# Designing a minibinder for a Corynebacterium carrier domain

How do you cover an oily patch of protein when charged groups sit right beside it? That is the problem posed by this site on a carrier domain-containing protein from Corynebacterium. Its helices display methionine, isoleucine and phenylalanine side chains among serines, threonines, acids and an arginine, and a binder has to accommodate them all.

Target sequence: MSLSPVELRADVAALLGVSVEALDDAAPLTDQGLDSMRLITLIEQWRAKGTEVDFFTISSLPCLRDWESYVCGEGSI

Starting binder, 81 residues: SNEEEEAEELGLTPEERRRRERILKRRMEKFLRELLRERERGEIKSEEARRRKIFRFRRRLLREYPVHRDLINNFVRVALQ

Predicted structure:
């Protein structure tokens, strides 16, 4: 199963405790409440759904826009 | 790089270096998962205690994986966030 951009945004919003509309696509996710424990929680949730995400790749990406490109981009179809 | 020179001095092929890197990445992720479970159970008494566990793990990994120190240090930076 692949993760859609809509599902990605919903999962991030739920993790951070905000509405999807409150997410800032270009701001660092660490400024929006992401920490290492939340990050590993999210990766484990995605693995349980069959979506493999490399912790070391995604943790290097600054914002949600980059996350969408990596998780849902060319390699996700 | 210094890590490539060190790998050659230790007799590590590129394939062996990549295999060790994959194992190392799995160990580091497992560490964070275990740390998350400990926090959920209320077993981490303070931020100071959490940081001490991370730095002890870092020391152990640097001893076992001398040619992957940049990966380890970058992981620790992320883990401390």
């Amino acid at each position: 199963m692949s993760l859609s951009p809509v599902e990605l945004r919903a999962d991030v919003a739920a993790l951070l405790g905000v509405s999807v509309e409150a997410l800032d696509d270009a701001a660092p996710l660490t400024d929006q409440g992401l920490d290492s424990m939340r990050l590993i929680t999210l990766i484990e949730q995605w693995r349980a759904k069959g979506t493999e995400v490399d912790f070391f790749t995604i943790s290097s990406l600054p914002c949600l826009r980059d996350w969408e490109s990596y998780v849902c981009g060319e390699g996700s179809i | 790089s210094n890590e490539e020179e060190e790998a050659e001095e230790l007799g590590l092929t590129p394939e062996e270096r990549r295999r060790r890197e994959r194992i190392l990445k799995r160990r580091m992720e497992k560490f964070l998962r275990e740390l998350l479970r400990e926090r959920e159970r209320g077993e981490i008494k303070s931020e100071e205690a959490r940081r001490r566990k991370i730095f002890r793990f870092r020391r152990r990994l640097l001893r076992e994986y001398p040619v992957h120190r940049d990966l380890i240090n970058n992981f620790v930076r992320v883990a401390l966030q």

The binder's helix 2 lies across target M37, I40, E44, F55 and F56, while its helix 4 meets target S36, F55, F56 and S59. Each design modifies the current lead, the best binder so far, and changes are always to binder residues. All structures and outcomes here are computed predictions, untested by experiment.

## 1. L71->F

Problem: Binder L71, in helix 4, rests against target F56. Up, down or flat: how does L71->F affect binding?

Solution: Down, by prediction, so the starting design remains the lead. F71 still meets target F56, and binder Q81 gains a backbone hydrogen bond with target S36. However, binder E29 loses target R47 and F55, and binder R33 loses target I40. The larger ring may tilt helix 2 away.

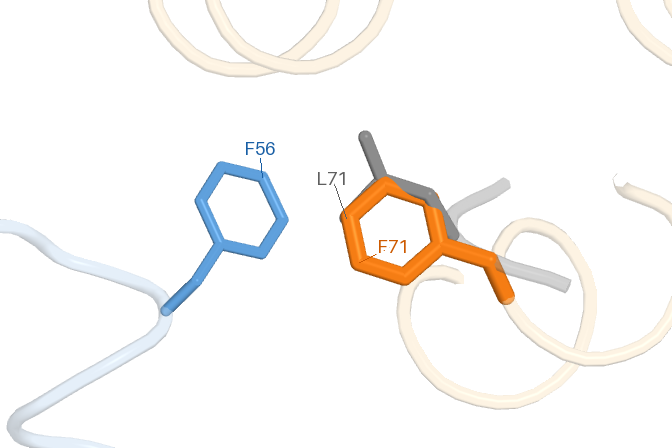
L71->F beside target F56, with the old side chain in gray, the new one in orange and the target in blue. Dashes in these pictures mark polar contacts in a single prediction; a bond that most other predictions lack is treated as absent in the text.

## 2. K25->M

Problem: Binder K25, in helix 2, lies against target F56. Does K25->M undermine what the current lead does well?

Solution: Yes, predicted binding weakens, and lysine stays. Methionine also reaches target F56, so the lost positive charge may matter, perhaps because target D54 is nearby.

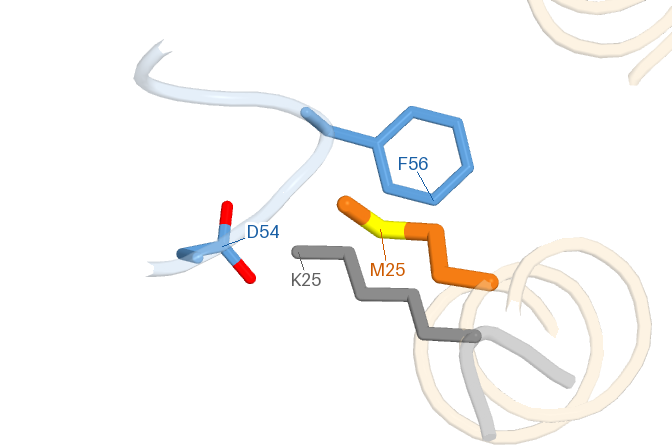
K25->M with target D54 and F56.

## 3. R39->V and R50->F

Problem: Binder R39, in helix 2, leans on target M37, and R50, in helix 3, grazes target S36. Are R39->V and R50->F worth making together?

Solution: Probably not; binding is predicted to fall sharply, and the pair is dropped. F50 settles on target M37 while V39 hardly reaches it. Binder R33 loses target I40 and binder L36 loses target T41, suggesting that helix 2 shifts.

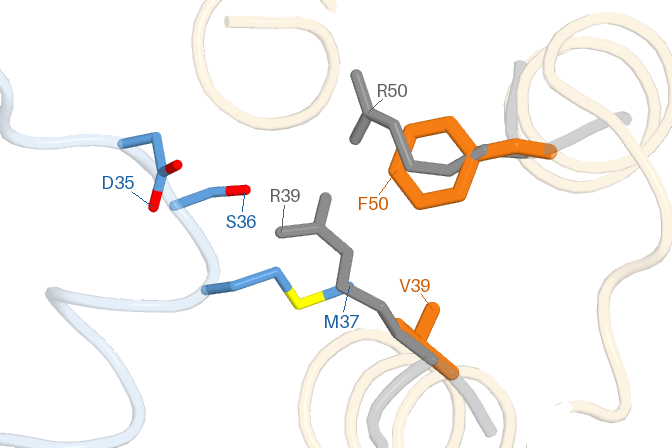
R39->V and R50->F with target D35, S36 and M37.

## 4. I54->V

Problem: Binder I54, in helix 3, has no lasting contact with the target. Is binding impaired by I54->V?

Solution: No, predicted binding is about the same, and the lead keeps isoleucine. Valine makes no lasting contact either, which probably explains why removing one carbon matters so little.

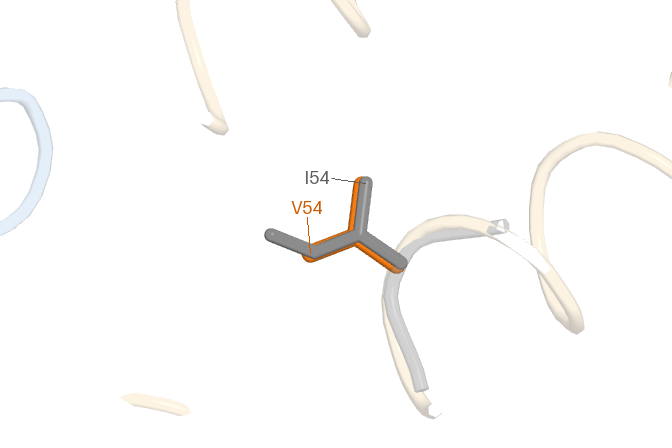
I54->V, with no target residue near enough to draw.

## 5. L36->M

Problem: Binder L36, in helix 2, nestles among target M37, I40 and T41. Does binding survive L36->M intact?

Solution: No, it is predicted to weaken, so leucine stays. Methionine touches the same residues, and the contacts do not explain the loss. Its more flexible chain may cost more to hold still.

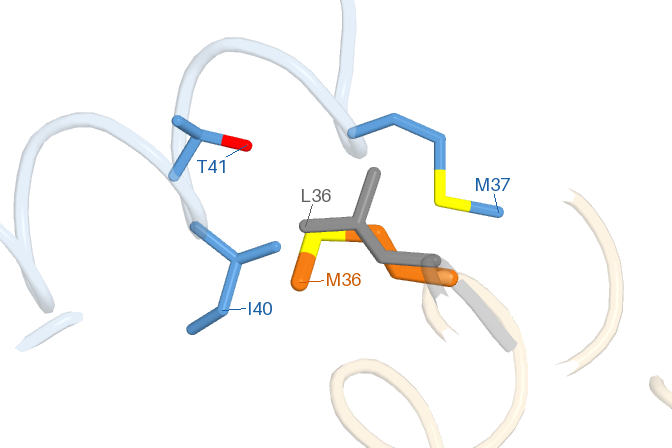
L36->M with target M37, I40 and T41.

## 6. L32->I

Problem: Binder L32, in helix 2, sits against target I40 and F55. Does L32->I send binding up, down or leave it flat?

Solution: Down in the prediction, and the change is discarded. Binder I32 keeps target I40 but trades F55 for S36. Binder E29 gains target I40 and binder R39 forms a salt bridge with target D35, while binder L36 loses target T41. Isoleucine branches closer to the backbone than leucine, which may keep it from reaching the aromatic ring.

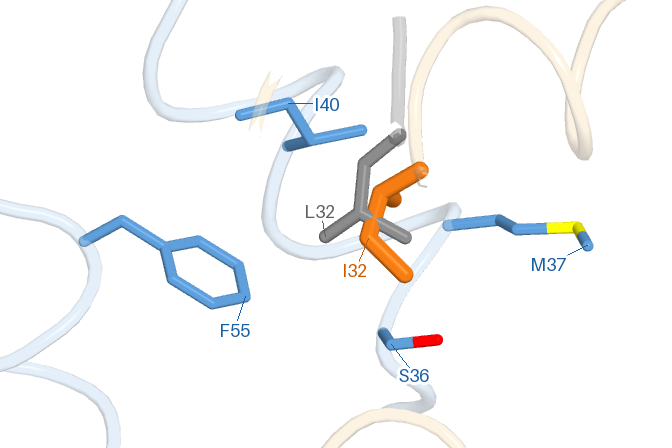
L32->I with target S36, M37, I40 and F55.

## 7. R33->V

Problem: Binder R33, in helix 2, touches target I40 and E44, forming a salt bridge with E44 while close to the positive target R47. Does R33->V undermine the current lead?

Solution: No, it builds on it: predicted binding improves, and this design becomes the lead. Valine still touches target I40 and E44. Relief from repulsion by target R47 plausibly outweighs the lost salt bridge, so weigh a charge against all its neighbors.

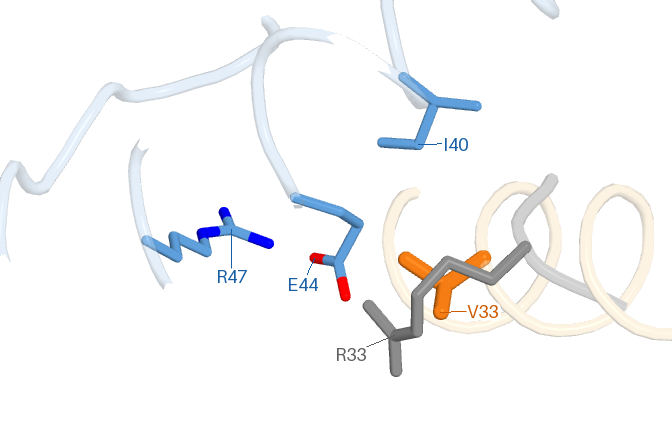
R33->V with target I40, E44 and R47.

## 8. L32->R and A79->K

Problem: Binder L32 covers target I40 and F55, and A79, in helix 4, hydrogen-bonds through its backbone to target S36. Is L32->R with A79->K worth a try?

Solution: Probably not; a large loss of binding is predicted, and the lead stands. The binder cannot be placed reliably on the target. Burying long, charged side chains is a likely cause, though neither change is tested alone.

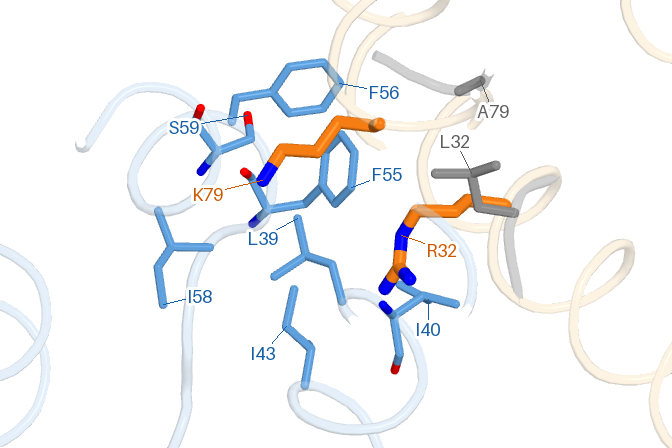
L32->R and A79->K laid onto the earlier design's pose, with target residues including I40, I43, F55 and F56.

## 9. L35->N

Problem: Binder L35, in helix 2, rests on target M37. Does L35->N impair binding?

Solution: Yes, modelled binding suffers, and leucine is retained. Asparagine still meets target M37, but its polar amide is probably a poorer partner for that oily side chain.

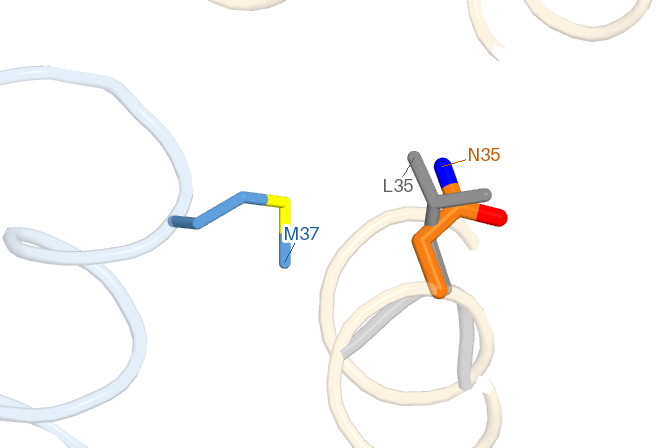
L35->N with target M37.

## 10. A79->T

Problem: The backbone of binder A79 hydrogen-bonds to target S36. Does binding come through A79->T intact?

Solution: No, predicted binding weakens greatly, so alanine stays. The hydrogen bond persists, leaving no explanation in the contacts. A branched side chain may be too bulky here or suit the helix less well.

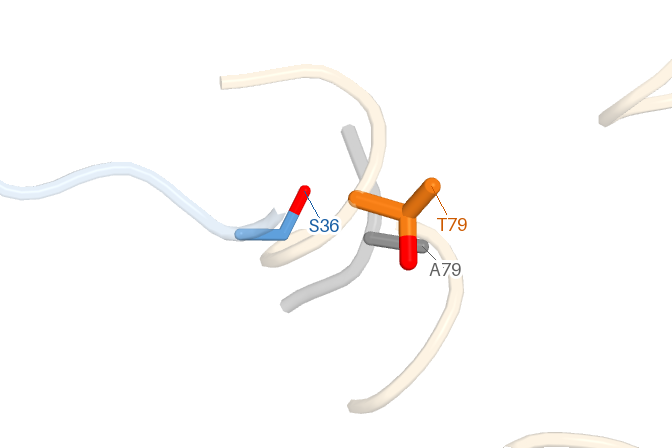
A79->T with target S36.

## 11. K25->V and M28->V

Problem: Binder K25 and M28, a turn apart in helix 2, both touch target F56. Up, down or flat: what do K25->V and M28->V do to binding?

Solution: Far down, by prediction, and neither is kept. No dependable bound arrangement emerges. Two short valines may fail to cover target F56, but this design cannot separate their effects.

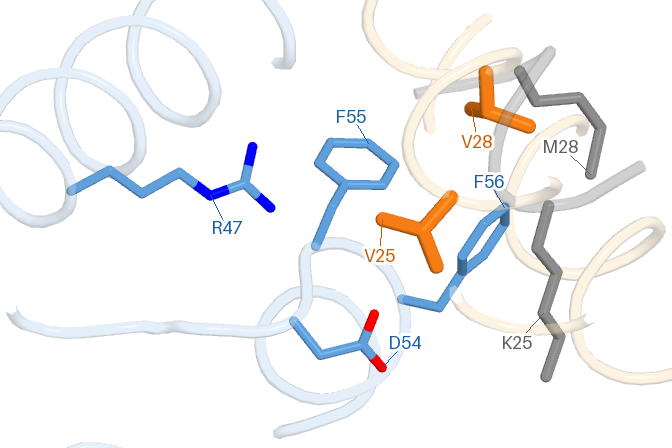
K25->V and M28->V with target R47, D54, F55 and F56.

## 12. R39->E

Problem: Binder R39 lies against target M37. Does R39->E undermine the current lead's hold?

Solution: Yes, computed binding declines, and the lead is unchanged. Glutamate keeps target M37, binder L32 also reaches it, and binder R50 gains a hydrogen bond to target S36. These gains do not account for the decline; a negative charge in the neighborhood of target D35 might.

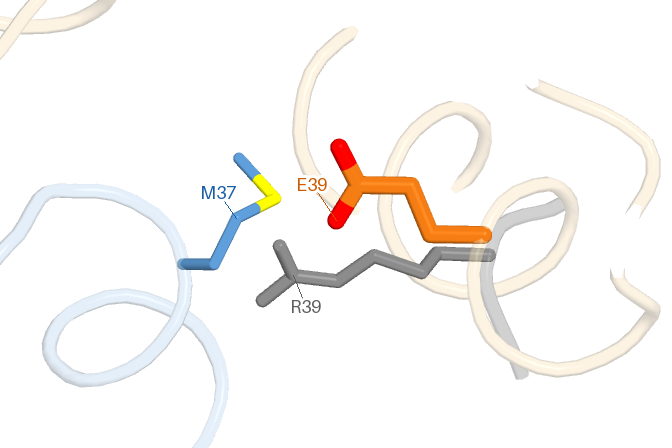
R39->E with target M37.

## 13. R39->L and A79->V

Problem: Binder R39 meets target M37, and binder A79 bonds to the adjacent target S36. Consider R39->L with A79->V: worth it?

Solution: Probably not; binding is expected to drop steeply, and both are set aside. Both contacts survive. The result resembles design 10, which makes branching at binder position 79 a suspect without clearing the leucine.

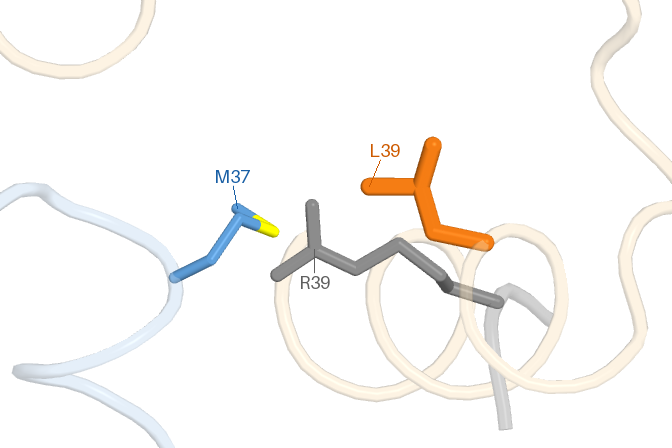
R39->L with target M37.

## 14. K25->L and R39->Q

Problem: Binder K25 and R39, far apart along helix 2, touch target F56 and M37 respectively. Is binding impaired by K25->L with R39->Q?

Solution: Yes, severely in the prediction, so the lead holds. The binder's placement is too uncertain to read contacts from. Each change removes a positive charge, which may contribute, but their shares are unknown.

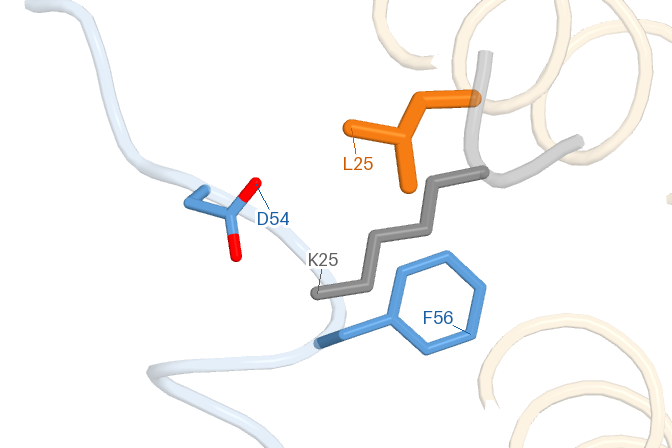
K25->L with target D54 and F56.

## 15. L32->I and V33->H

Problem: Binder L32 touches target I40 and F55, and binder V33 touches target I40 and E44. Does binding survive L32->I with V33->H intact?

Solution: No, modelled binding weakens, and the pair is rejected. Histidine keeps valine's partners and adds a hydrogen bond to target E44. Isoleucine exchanges target F55 for M37, binder E29 also loses F55, and binder L36 loses target T41. As in design 6, uncovering that ring may be the cost.

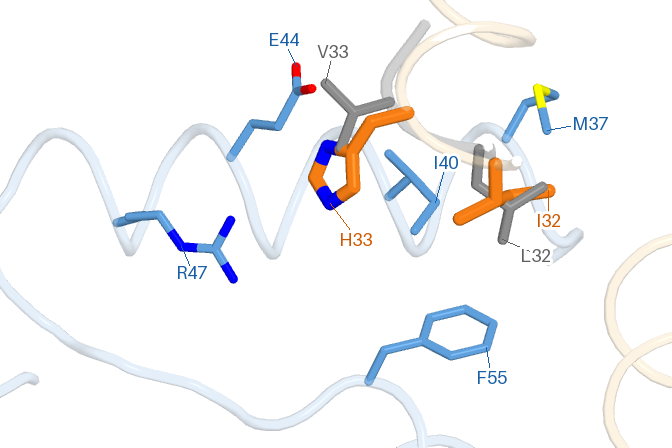
L32->I and V33->H with target M37, I40, E44, R47 and F55.

## 16. R39->V and R50->K

Problem: Binder R39 rests on target M37, while binder R50 just brushes target S36. Up, down or flat: where does binding go with R39->V and R50->K?

Solution: Up, by prediction, and both changes enter the lead. Each new side chain only skims target M37, so the contacts offer little explanation. Design 3 also contains V39, which suggests that phenylalanine at binder position 50 is the trouble there, although that design differs at position 33 too.

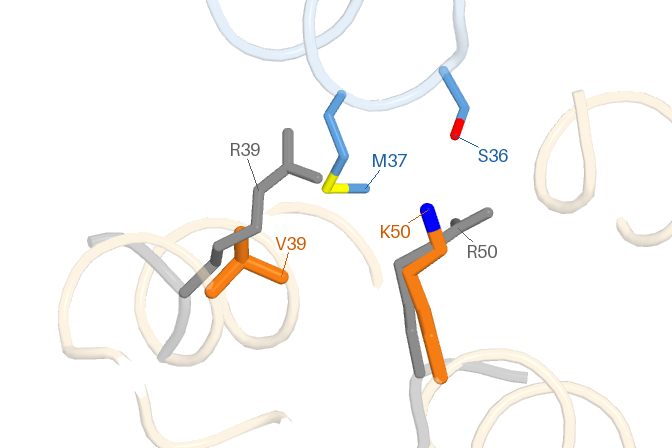
R39->V and R50->K with target S36 and M37.

## 17. K25->T and E29->T

Problem: Binder K25 touches target F56. Binder E29, also in helix 2, touches target F55 and forms a salt bridge with target R47. Do K25->T and E29->T undermine the current lead?

Solution: Yes, predicted binding falls a long way, and neither is adopted. The complex has no trustworthy arrangement. Threonines may be too short for the target's rings, and they tend to destabilize helices.

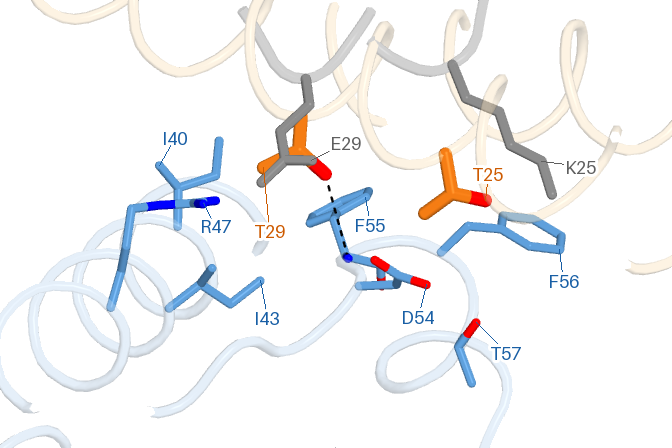
K25->T and E29->T with target residues including R47, D54, F55 and F56.

## 18. E29->Y

Problem: Binder E29 pairs with target R47 and lies against target F55. Is E29->Y worth making?

Solution: Probably, yes. A gain in binding is predicted, and this design takes the lead. Tyrosine gives up the salt bridge but spreads across target I40, I43 and F55 and hydrogen-bonds to target E44. Its ring seems to suit the oily surface, while its hydroxyl can serve an acid that glutamate would repel.

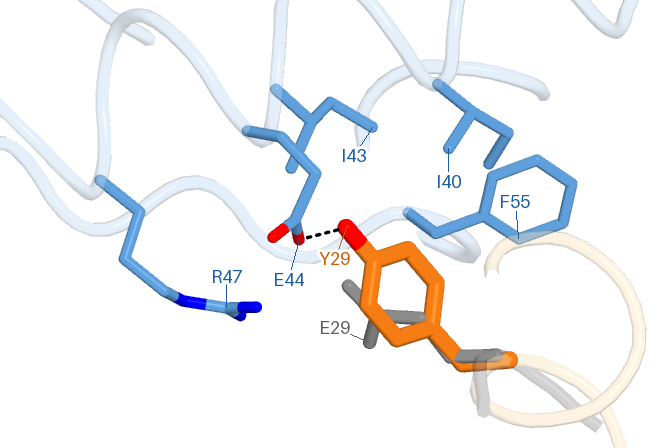
E29->Y with target I40, I43, E44, R47 and F55.

## 19. K25->V

Problem: Binder K25 lies along target F56. Is binding impaired by K25->V alone?

Solution: Yes, it is predicted to weaken, and lysine stays. Valine still touches target F56, and binder Y29 gains packing against target E44. As with methionine in design 2, keeping the contact is not enough, which again hints that lysine's charge helps.

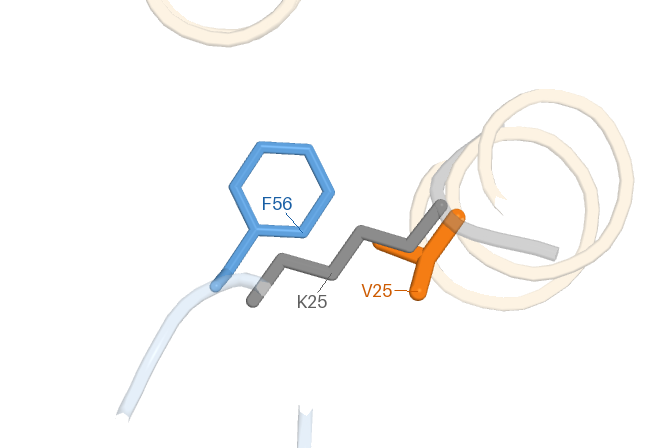
K25->V with target F56.

## What this target wants from a binder

The best binder is design 18, which carries E29->Y, R33->V, R39->V and R50->K. It is predicted to bind far better than the start, and its interface is modelled with confidence.

Final sequence: SNEEEEAEELGLTPEERRRRERILKRRMYKFLVELLREVERGEIKSEEAKRRKIFRFRRRLLREYPVHRDLINNFVRVALQ

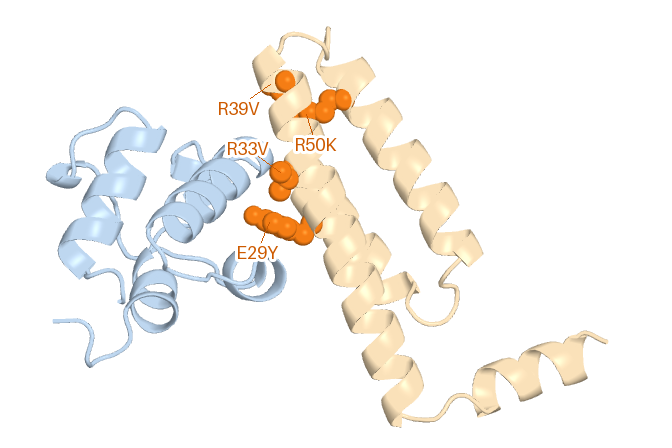
The whole final complex, with the target in pale blue, the binder in pale orange and the side chains that differ from the start as orange spheres.

The predictions favor a broad, closely fitted hydrophobic face. Binder L32 covers target I40 and F55, binder L35 and L36 flank target M37, and binder M28, L71, F75 and V78 gather around target F55 and F56. Shape appears to matter as well as oiliness, since leucine outperforms isoleucine at binder position 32, methionine at 36 and phenylalanine at 71.

Near target E44 and R47, the predictions favor uncharged binder residues, tyrosine at 29 and valine at 33, even at the price of salt bridges. Elsewhere on the binder they favor lysine at 25, valine at 39 together with lysine at 50, and a small alanine at 79, whose backbone joins that of binder Q81 in hydrogen-bonding to target S36.

The predictions disfavor a polar asparagine at binder position 35, glutamate at 39, branched side chains at 79 and uncharged replacements at 25. They also caution against arginine at 32, valine at 28 and phenylalanine at 50, although that evidence comes only from paired changes.